Scientist: The target is a bacterial VapC family toxin from a type II toxin-antitoxin system, with this sequence: MSSRLLLDTHVALWWFSANPRLNAESLEEIAQSECWLSAASVWEVAIKFKLGKLPITPTAFLVAANVGGFRLLNITPSHTIATADLPVFHSDPFDRLLLAQAKLEKLTLITADNTLLAYGKNVRCL

The starting nanobody, numbered sequentially, is: QVQLVESGGGSVQAGGSLRLSCAASGSISDFELVAWFRQAPGKGREGVAVIINKPIYADAVKGRFTISQDNAKNTLYLQMNSLKPEDTAMYYCAALDKSSGSARSIGLDEELYWGQGTQVTVSS

This is the structural model for those sequences.
Amino acid sequence: MSSRLLLDTHVALWWFSANPRLNAESLEEIAQSECWLSAASVWEVAIKFKLGKLPITPTAFLVAANVGGFRLLNITPSHTIATADLPVFHSDPFDRLLLAQAKLEKLTLITADNTLLAYGKNVRCL
Amino acid sequence: QVQLVESGGGSVQAGGSLRLSCAASGSISDFELVAWFRQAPGKGREGVAVIINKPIYADAVKGRFTISQDNAKNTLYLQMNSLKPEDTAMYYCAALDKSSGSARSIGLDEELYWGQGTQVTVSS
């Protein structure tokens, strides 16, 4: 009995760095769960690295995910089509894609953004 | 061009210890990350431990393995304690250059520098 989690980009970065925003219960849950990272998160890291907003390269992010036992989730046309079914809220394209992927792949999206809770029970805010 | 050479592999009984070394031809402090991977027969290559800012370990080796580096010696280490037969694999050192963009590479094998590997065999 293990949860199937999709971590948003910032939660994944916090996990890799042992950021104190992740309390001991969250760290243990992630460690005991089947964890996924989306190619969308790798893309977000690439954008932010190029803009100077993150010090980690997308390649280093992928190595950390691999060592940490994360499964990588590709983006499919079905995932992108499913974003059209999401209610219109003030969410960026990365969040909308992660939400669609989590719904279609039956994963629980773990996020630090509580405004995403409005999308349903498959979203959990830290 | 960076050269990585592993050493310290060998055969050991379950419960034993080994320390792997990886000598780098360039300054190890110039890498964004250094890592150990392993590949058991018939399996894909899997990450074991990585240092970016701090160590990250695969669940299977947490508490038993320790990754470290000695910048003065340009050497990466993997201390392996409480070895189990399932740790049997070819162990590879890997590094990512800080100055490397990802624009020219498509996959991890092509973006990382890799050593030739050192065999670790754990008998029960």

Colleague: Every structure and binding effect discussed here is predicted by computation, not measured.

Scientist: What happens with Val50Ile, in the binder's CDR2?

Colleague: It underperforms the starting design in silico by a wide margin. Val50 rests against Val63 and Val67 on a target helix, and with isoleucine the model cannot place the binder reliably. The swap adds just a methylene group, which suggests a hydrophobic fit with little spare room. Valine stays.

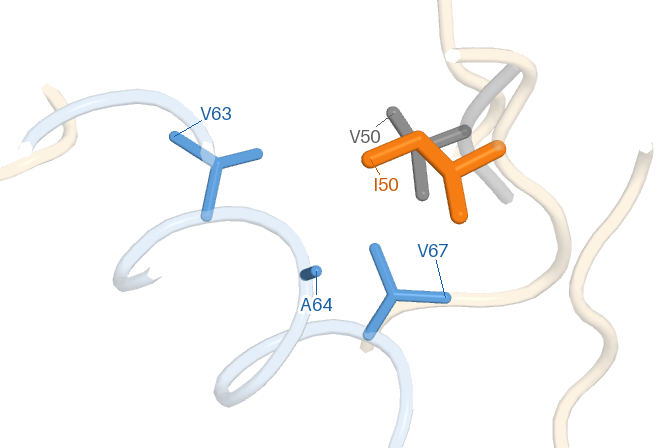
Val50Ile is shown near target Val63, Ala64 and Val67, with the old side chain gray, the new one orange and target residues blue. In every panel, a dashed line is a polar contact in that particular model; the text goes by what most predictions agree on, which may be fewer bonds.

Scientist: How about Leu96Ser together with Leu112Ile, both in CDR3?

Colleague: That design is far less likely to bind, by the model, so both swaps are dropped. Leu96 lies against target Thr59 and Ala60, and Leu112 against target Val63, whereas the variant has no dependable pose. Serine removes hydrophobic bulk and isoleucine moves a branch toward the backbone. Either could disturb the fit.

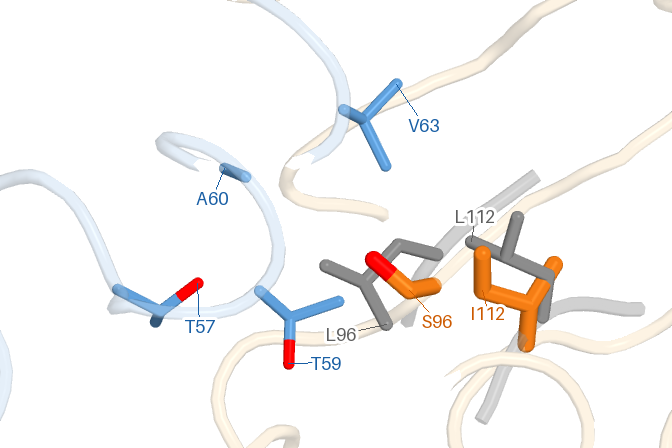
Leu96Ser and Leu112Ile are shown with target Thr57, Thr59, Ala60 and Val63.

Scientist: What does Asp109Glu do in CDR3?

Colleague: It performs about the same in silico. Neither acid keeps a lasting contact with the target, so a longer side chain with the same charge has little to change. The starting design remains the current lead.

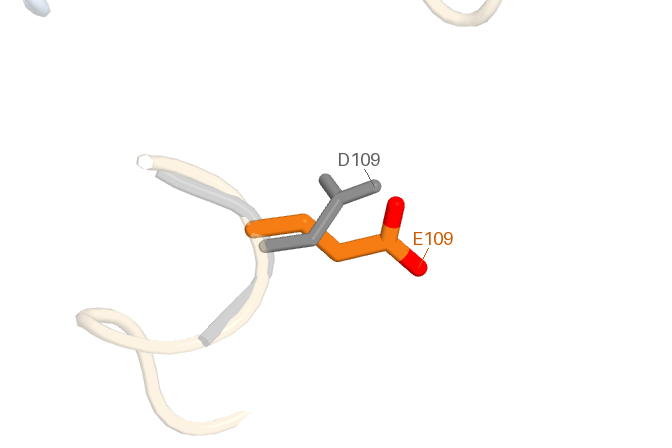
Asp109Glu is shown, with no target residue close enough to draw.

Scientist: And Glu111Pro, in the same loop?

Colleague: The model finds it about as likely to bind, and it isn't kept. Glu111 touches target Thr59 and hydrogen-bonds to it. Proline preserves the touch without the bond, so that bond appears dispensable.

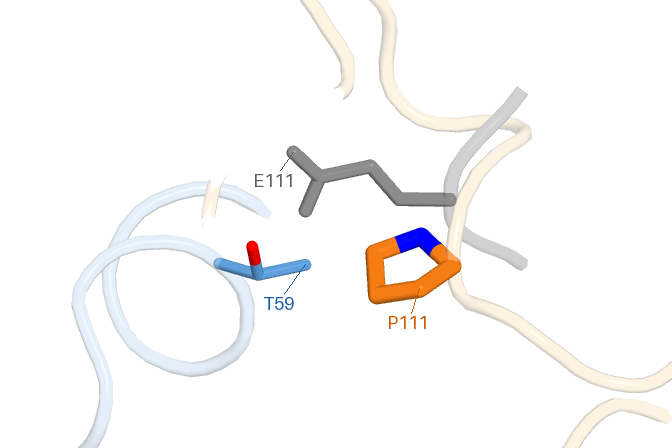
Glu111Pro is shown beside target Thr59.

Scientist: What comes of pairing Glu32Trp in CDR1 with Leu112Lys in CDR3?

Colleague: The pair underperforms heavily in silico and is discarded. Glu32 hydrogen-bonds to target Thr57, including its backbone, and sits against Ala60, while Leu112 meets target Val63. The variant has no trustworthy placement. Tryptophan cannot accept hydrogen bonds as a carboxylate does, and lysine brings charge to a hydrophobic contact, but this round cannot divide the blame.

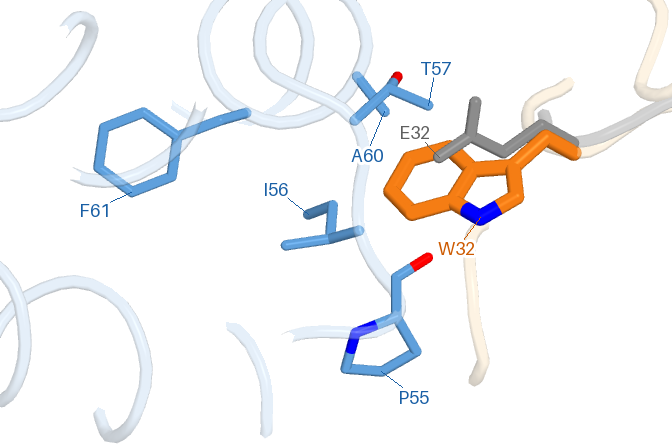
Glu32Trp is overlaid on the earlier design's pose, with target Pro55, Ile56, Thr57, Ala60 and Phe61.

Scientist: How does Leu33Arg fare in CDR1?

Colleague: By the model, it is less likely to bind. Leu33 covers target Ala60 and Val63, while arginine finds no stable partner. The neighboring binder Glu32 also loses its hold on target Thr57, although binder Leu108 picks up target Asn66. A long, charged side chain probably suits this small nonpolar patch poorly, so leucine stays.

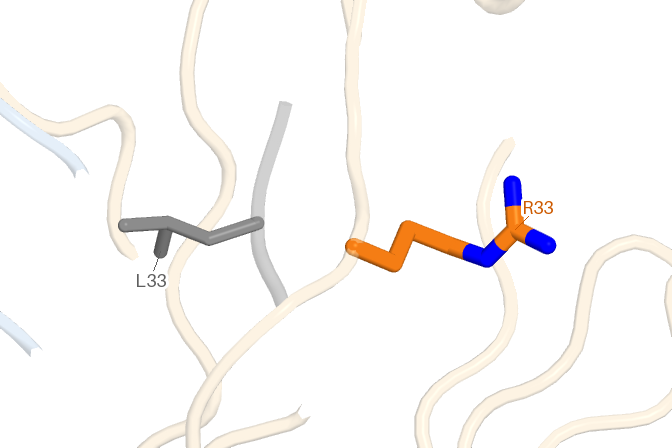
Leu33Arg is shown with the old binder overlaid on the new pose and no target residue close enough to draw.

Scientist: What about Leu96Tyr in CDR3?

Colleague: It comes out level with the current lead in silico and isn't adopted. Leucine touches target Thr59 and Ala60; tyrosine touches Thr57 and Thr59, and binder Lys98 now reaches Thr57 too. The position seems to accommodate another large side chain, trading contacts without a net gain.

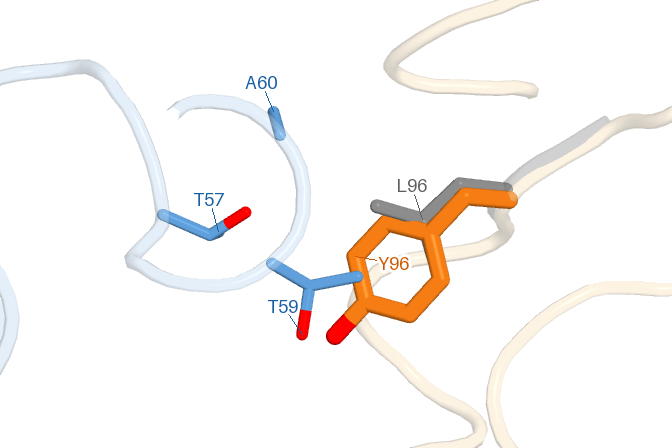
Leu96Tyr is shown with target Thr57, Thr59 and Ala60.

Scientist: And Glu32Met in CDR1, on its own?

Colleague: That one is much less likely to bind, according to the model, and is rejected. Glutamate's hydrogen bonds to target Thr57 give way to an uncertain pose. Methionine is similar in length but lacks the carboxylate, so I infer that those bonds anchor the binder to this target loop. Losing them could also account for the earlier pair containing Glu32Trp.

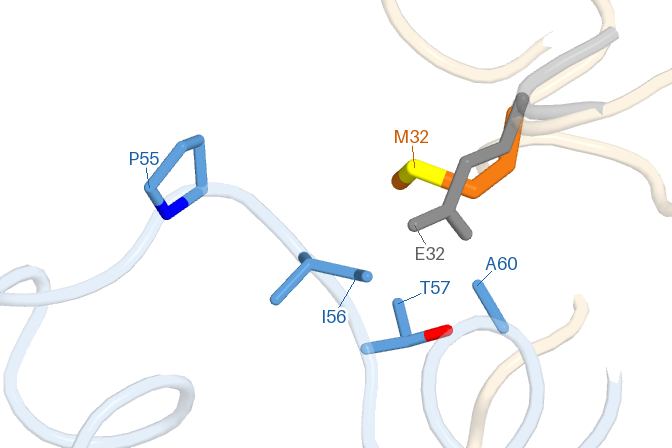
Glu32Met is shown with target Pro55, Ile56, Thr57 and Ala60.

Scientist: What is the result for Tyr57His, in the binder's CDR2?

Colleague: It underperforms in silico, so tyrosine stays. Both rings only graze target Val67, and the contacts don't explain the difference.

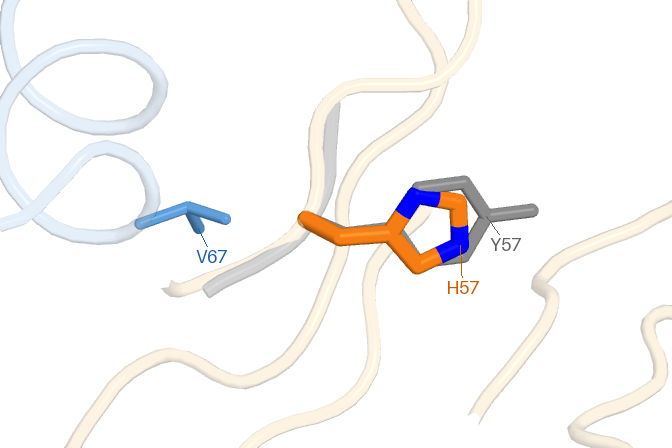
Tyr57His is shown near target Val67.

Scientist: Next door, what does the binder's Ile56Met do?

Colleague: The predicted chance of binding is essentially unchanged. Isoleucine leans on target Phe16, and the more flexible methionine reaches Ala64 and Val67 as well. Both hydrophobic side chains seem to suit this surface, but touching more residues brings no advantage here. The current lead keeps isoleucine.

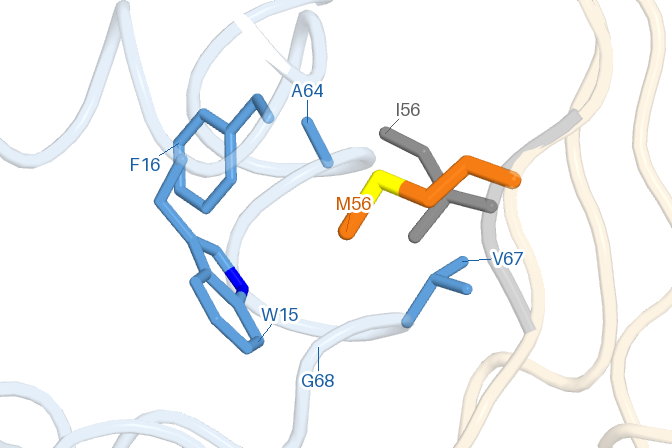
Binder Ile56Met is shown with target Trp15, Phe16, Ala64, Val67 and Gly68.

Scientist: Suppose Leu33Tyr in CDR1 comes with Tyr57Gly in CDR2?

Colleague: In silico, the combination underperforms badly, and neither swap is kept. The model no longer settles on a pose that would replace Leu33's contacts with target Ala60 and Val63, or Tyr57's light touch on Val67. A ring at binder position 33 may crowd the helix, and glycine at 57 may loosen the binder's own structure. Their effects can't be separated.

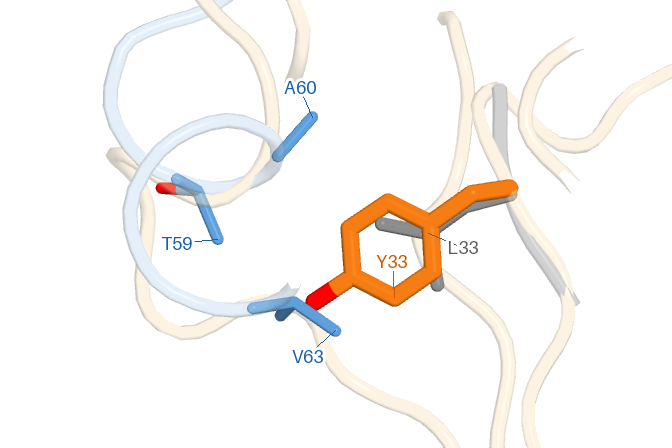
Leu33Tyr is overlaid on the earlier design's pose, with target Thr59, Ala60 and Val63.

Scientist: How does Ser99Pro turn out in CDR3?

Colleague: It outperforms the starting design in silico and becomes the current lead. Serine has no persistent partner, whereas proline nestles against target Phe49 and Thr57. Its ring offers nonpolar surface to the phenylalanine and restricts the backbone, which may steady the loop. The gain comes even though binder Leu112 loses contact with target Val63.

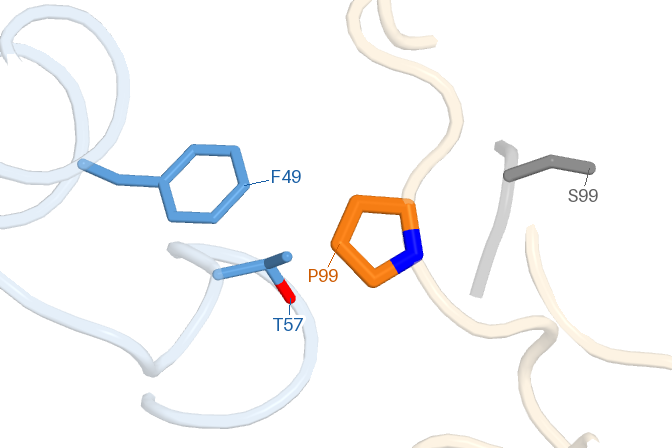
Ser99Pro is shown with target Phe49 and Thr57.

Scientist: With Pro99 in place, what about Tyr57Gln in CDR2?

Colleague: The model rates it less likely to bind than the current lead, so it is set aside. Tyrosine skims target Val67 and Gly68, and glutamine only Val67. Binder Phe37 and Leu112 gain contact with target Val63, while binder Ile56 loses target Ala64. These shifts offer no clear explanation, but given the histidine result, tyrosine may help support the binder's own shape.

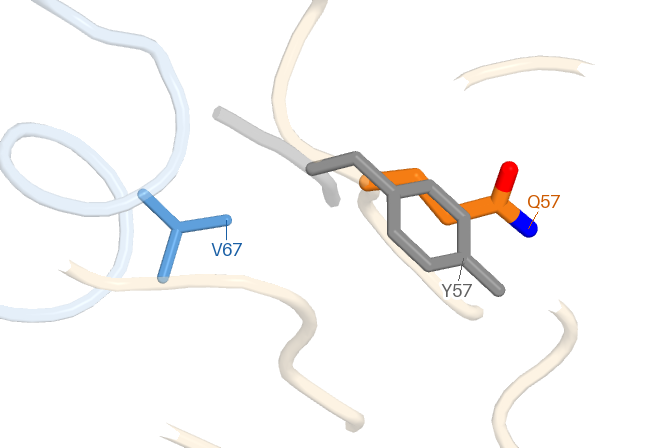
Tyr57Gln is shown near target Val67.

Scientist: And Asn53Phe, also in CDR2?

Colleague: This design is more likely to bind, by the model, and takes over as the current lead. Asparagine makes no sustained contact, but phenylalanine lies against target Ser17, Pro55 and Ile56. Binder Ile52 also gains contact with target Ile56 and Ala64. The aromatic ring plausibly covers nonpolar surface between a helix and a loop that the small amide leaves unused.

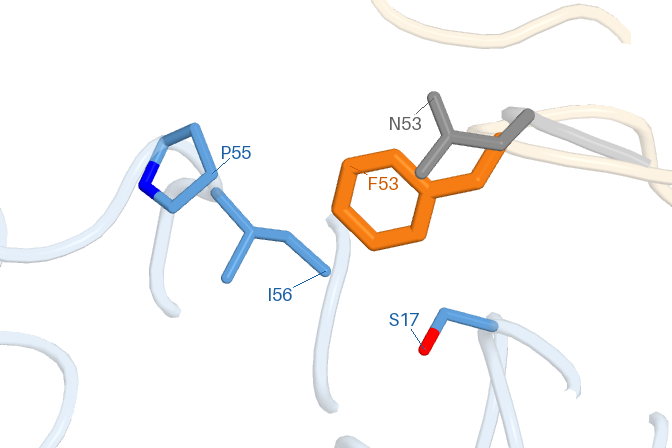
Asn53Phe is shown with target Ser17, Pro55 and Ile56.

Scientist: What happens when Lys54Arg in CDR2 is combined with Asp109Glu in CDR3?

Colleague: Together they outperform the current lead in silico, and both are carried forward. Lys54 sits against target Ser17 and Ala18. Arginine keeps those contacts and adds hydrogen bonds to the backbone of target Trp15 and Phe16, a natural role for a guanidinium group near carbonyls at a helix end. Binder Phe53 gains target Phe16, and binder Ile56 gains Trp15 while losing Ala64.

Position 109 stays clear of the target with either acid. Since Asp109Glu alone changes little in the starting design, arginine is the likelier contributor, although no round tests it alone.

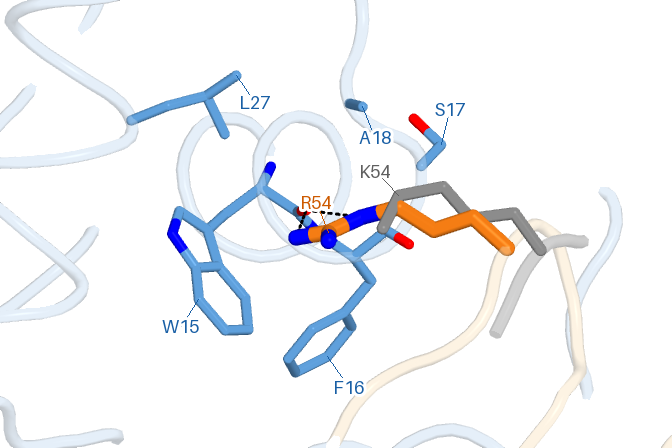
Lys54Arg is shown with target Trp15, Phe16, Ser17, Ala18 and Leu27.

Scientist: How about Ser100Thr in CDR3?

Colleague: It matches the current lead in silico, and serine is retained. Neither small hydroxyl side chain engages the target consistently, so the added methyl group apparently has nothing to work with.

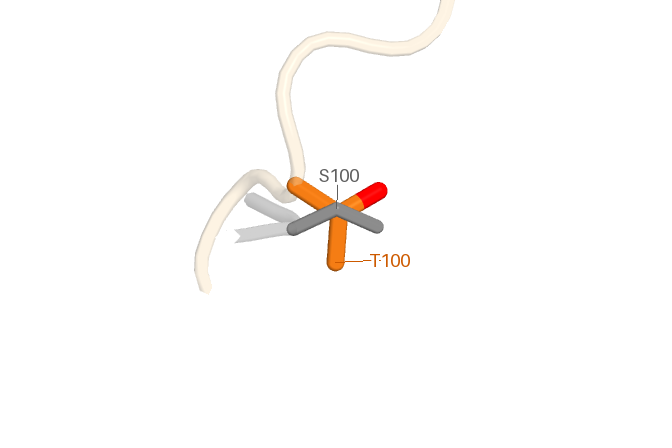
Ser100Thr is shown, with no target residue near enough to draw.

Scientist: What does Leu108Ser do, further along CDR3?

Colleague: By the model, binding is about equally likely, and the swap isn't taken up. In the current lead, Leu108 hydrogen-bonds through its backbone to target Thr59, while serine holds no regular contact. Neither that bond nor the leucine side chain looks essential.

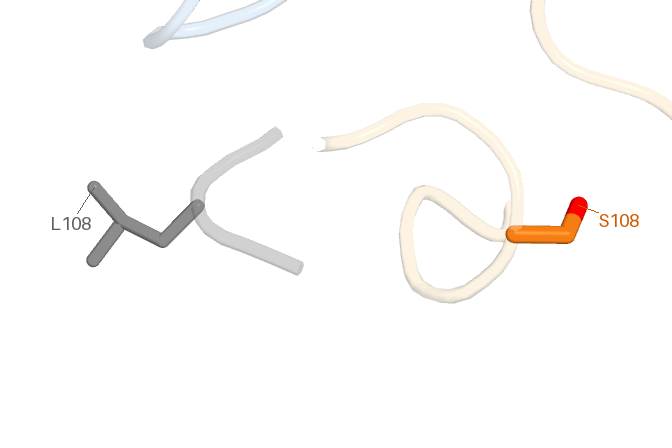
Leu108Ser is shown with the old binder overlaid on the new pose and no target residue within drawing range.

Scientist: And Leu33Trp in CDR1?

Colleague: It underperforms by a large margin in silico and is dropped. Tryptophan touches target Ala60 and Val63 just as leucine does, but binder Phe53 loses target Phe16. The contacts alone hardly explain so large a fall. Alongside the arginine and tyrosine variants, it suggests that bigger side chains fit poorly here.

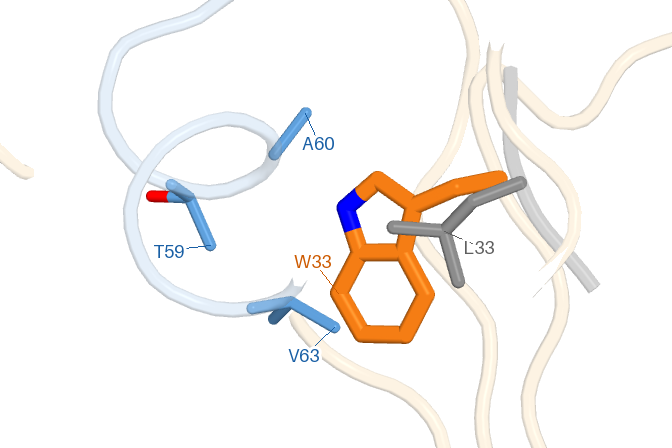
Leu33Trp is shown with target Thr59, Ala60 and Val63.

Scientist: Which design comes out best overall?

Colleague: The one carrying Asn53Phe, Lys54Arg, Ser99Pro and Asp109Glu. It far outperforms the start in silico, and its interface is predicted with confidence. Its sequence is: QVQLVESGGGSVQAGGSLRLSCAASGSISDFELVAWFRQAPGKGREGVAVIIFRPIYADAVKGRFTISQDNAKNTLYLQMNSLKPEDTAMYYCAALDKPSGSARSIGLEEELYWGQGTQVTVSS

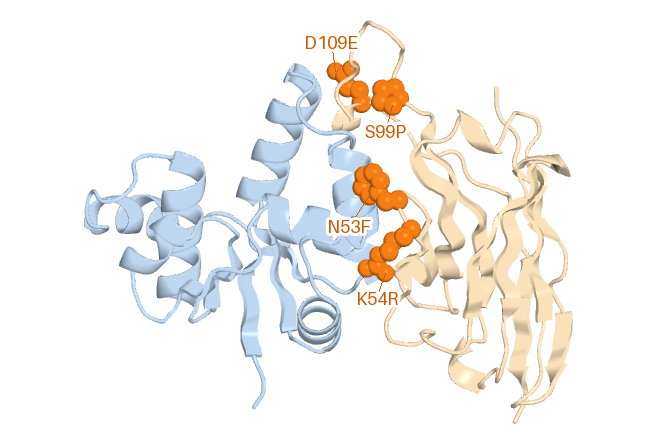
The whole final complex is shown with the target pale blue, the binder pale orange and side chains that differ from the start as orange spheres.

Scientist: So what does this target want from a binder?

Colleague: The predictions favor closely fitted hydrophobic side chains along the target helix from Thr59 to Val67, supplied by binder Leu33, Val50, Ile52 and Leu96. They also favor a carboxylate at binder position 32 to hydrogen-bond with target Thr57.

Around that core, the model prefers an aromatic ring at binder 53 against target Phe16, Ser17, Pro55 and Ile56, a hydrophobic residue at binder 56, and proline at binder 99 against target Phe49. Arginine at binder 54 probably helps by bonding to the backbone of target Trp15 and Phe16. Binder positions 100, 108, 109 and 111 tolerate the single swaps tried.

The changes to avoid, on these predictions, are removing Glu32's carboxylate, putting bulk or positive charge at binder 33, enlarging Val50 even slightly, and replacing binder Tyr57, however light its contact with the target looks.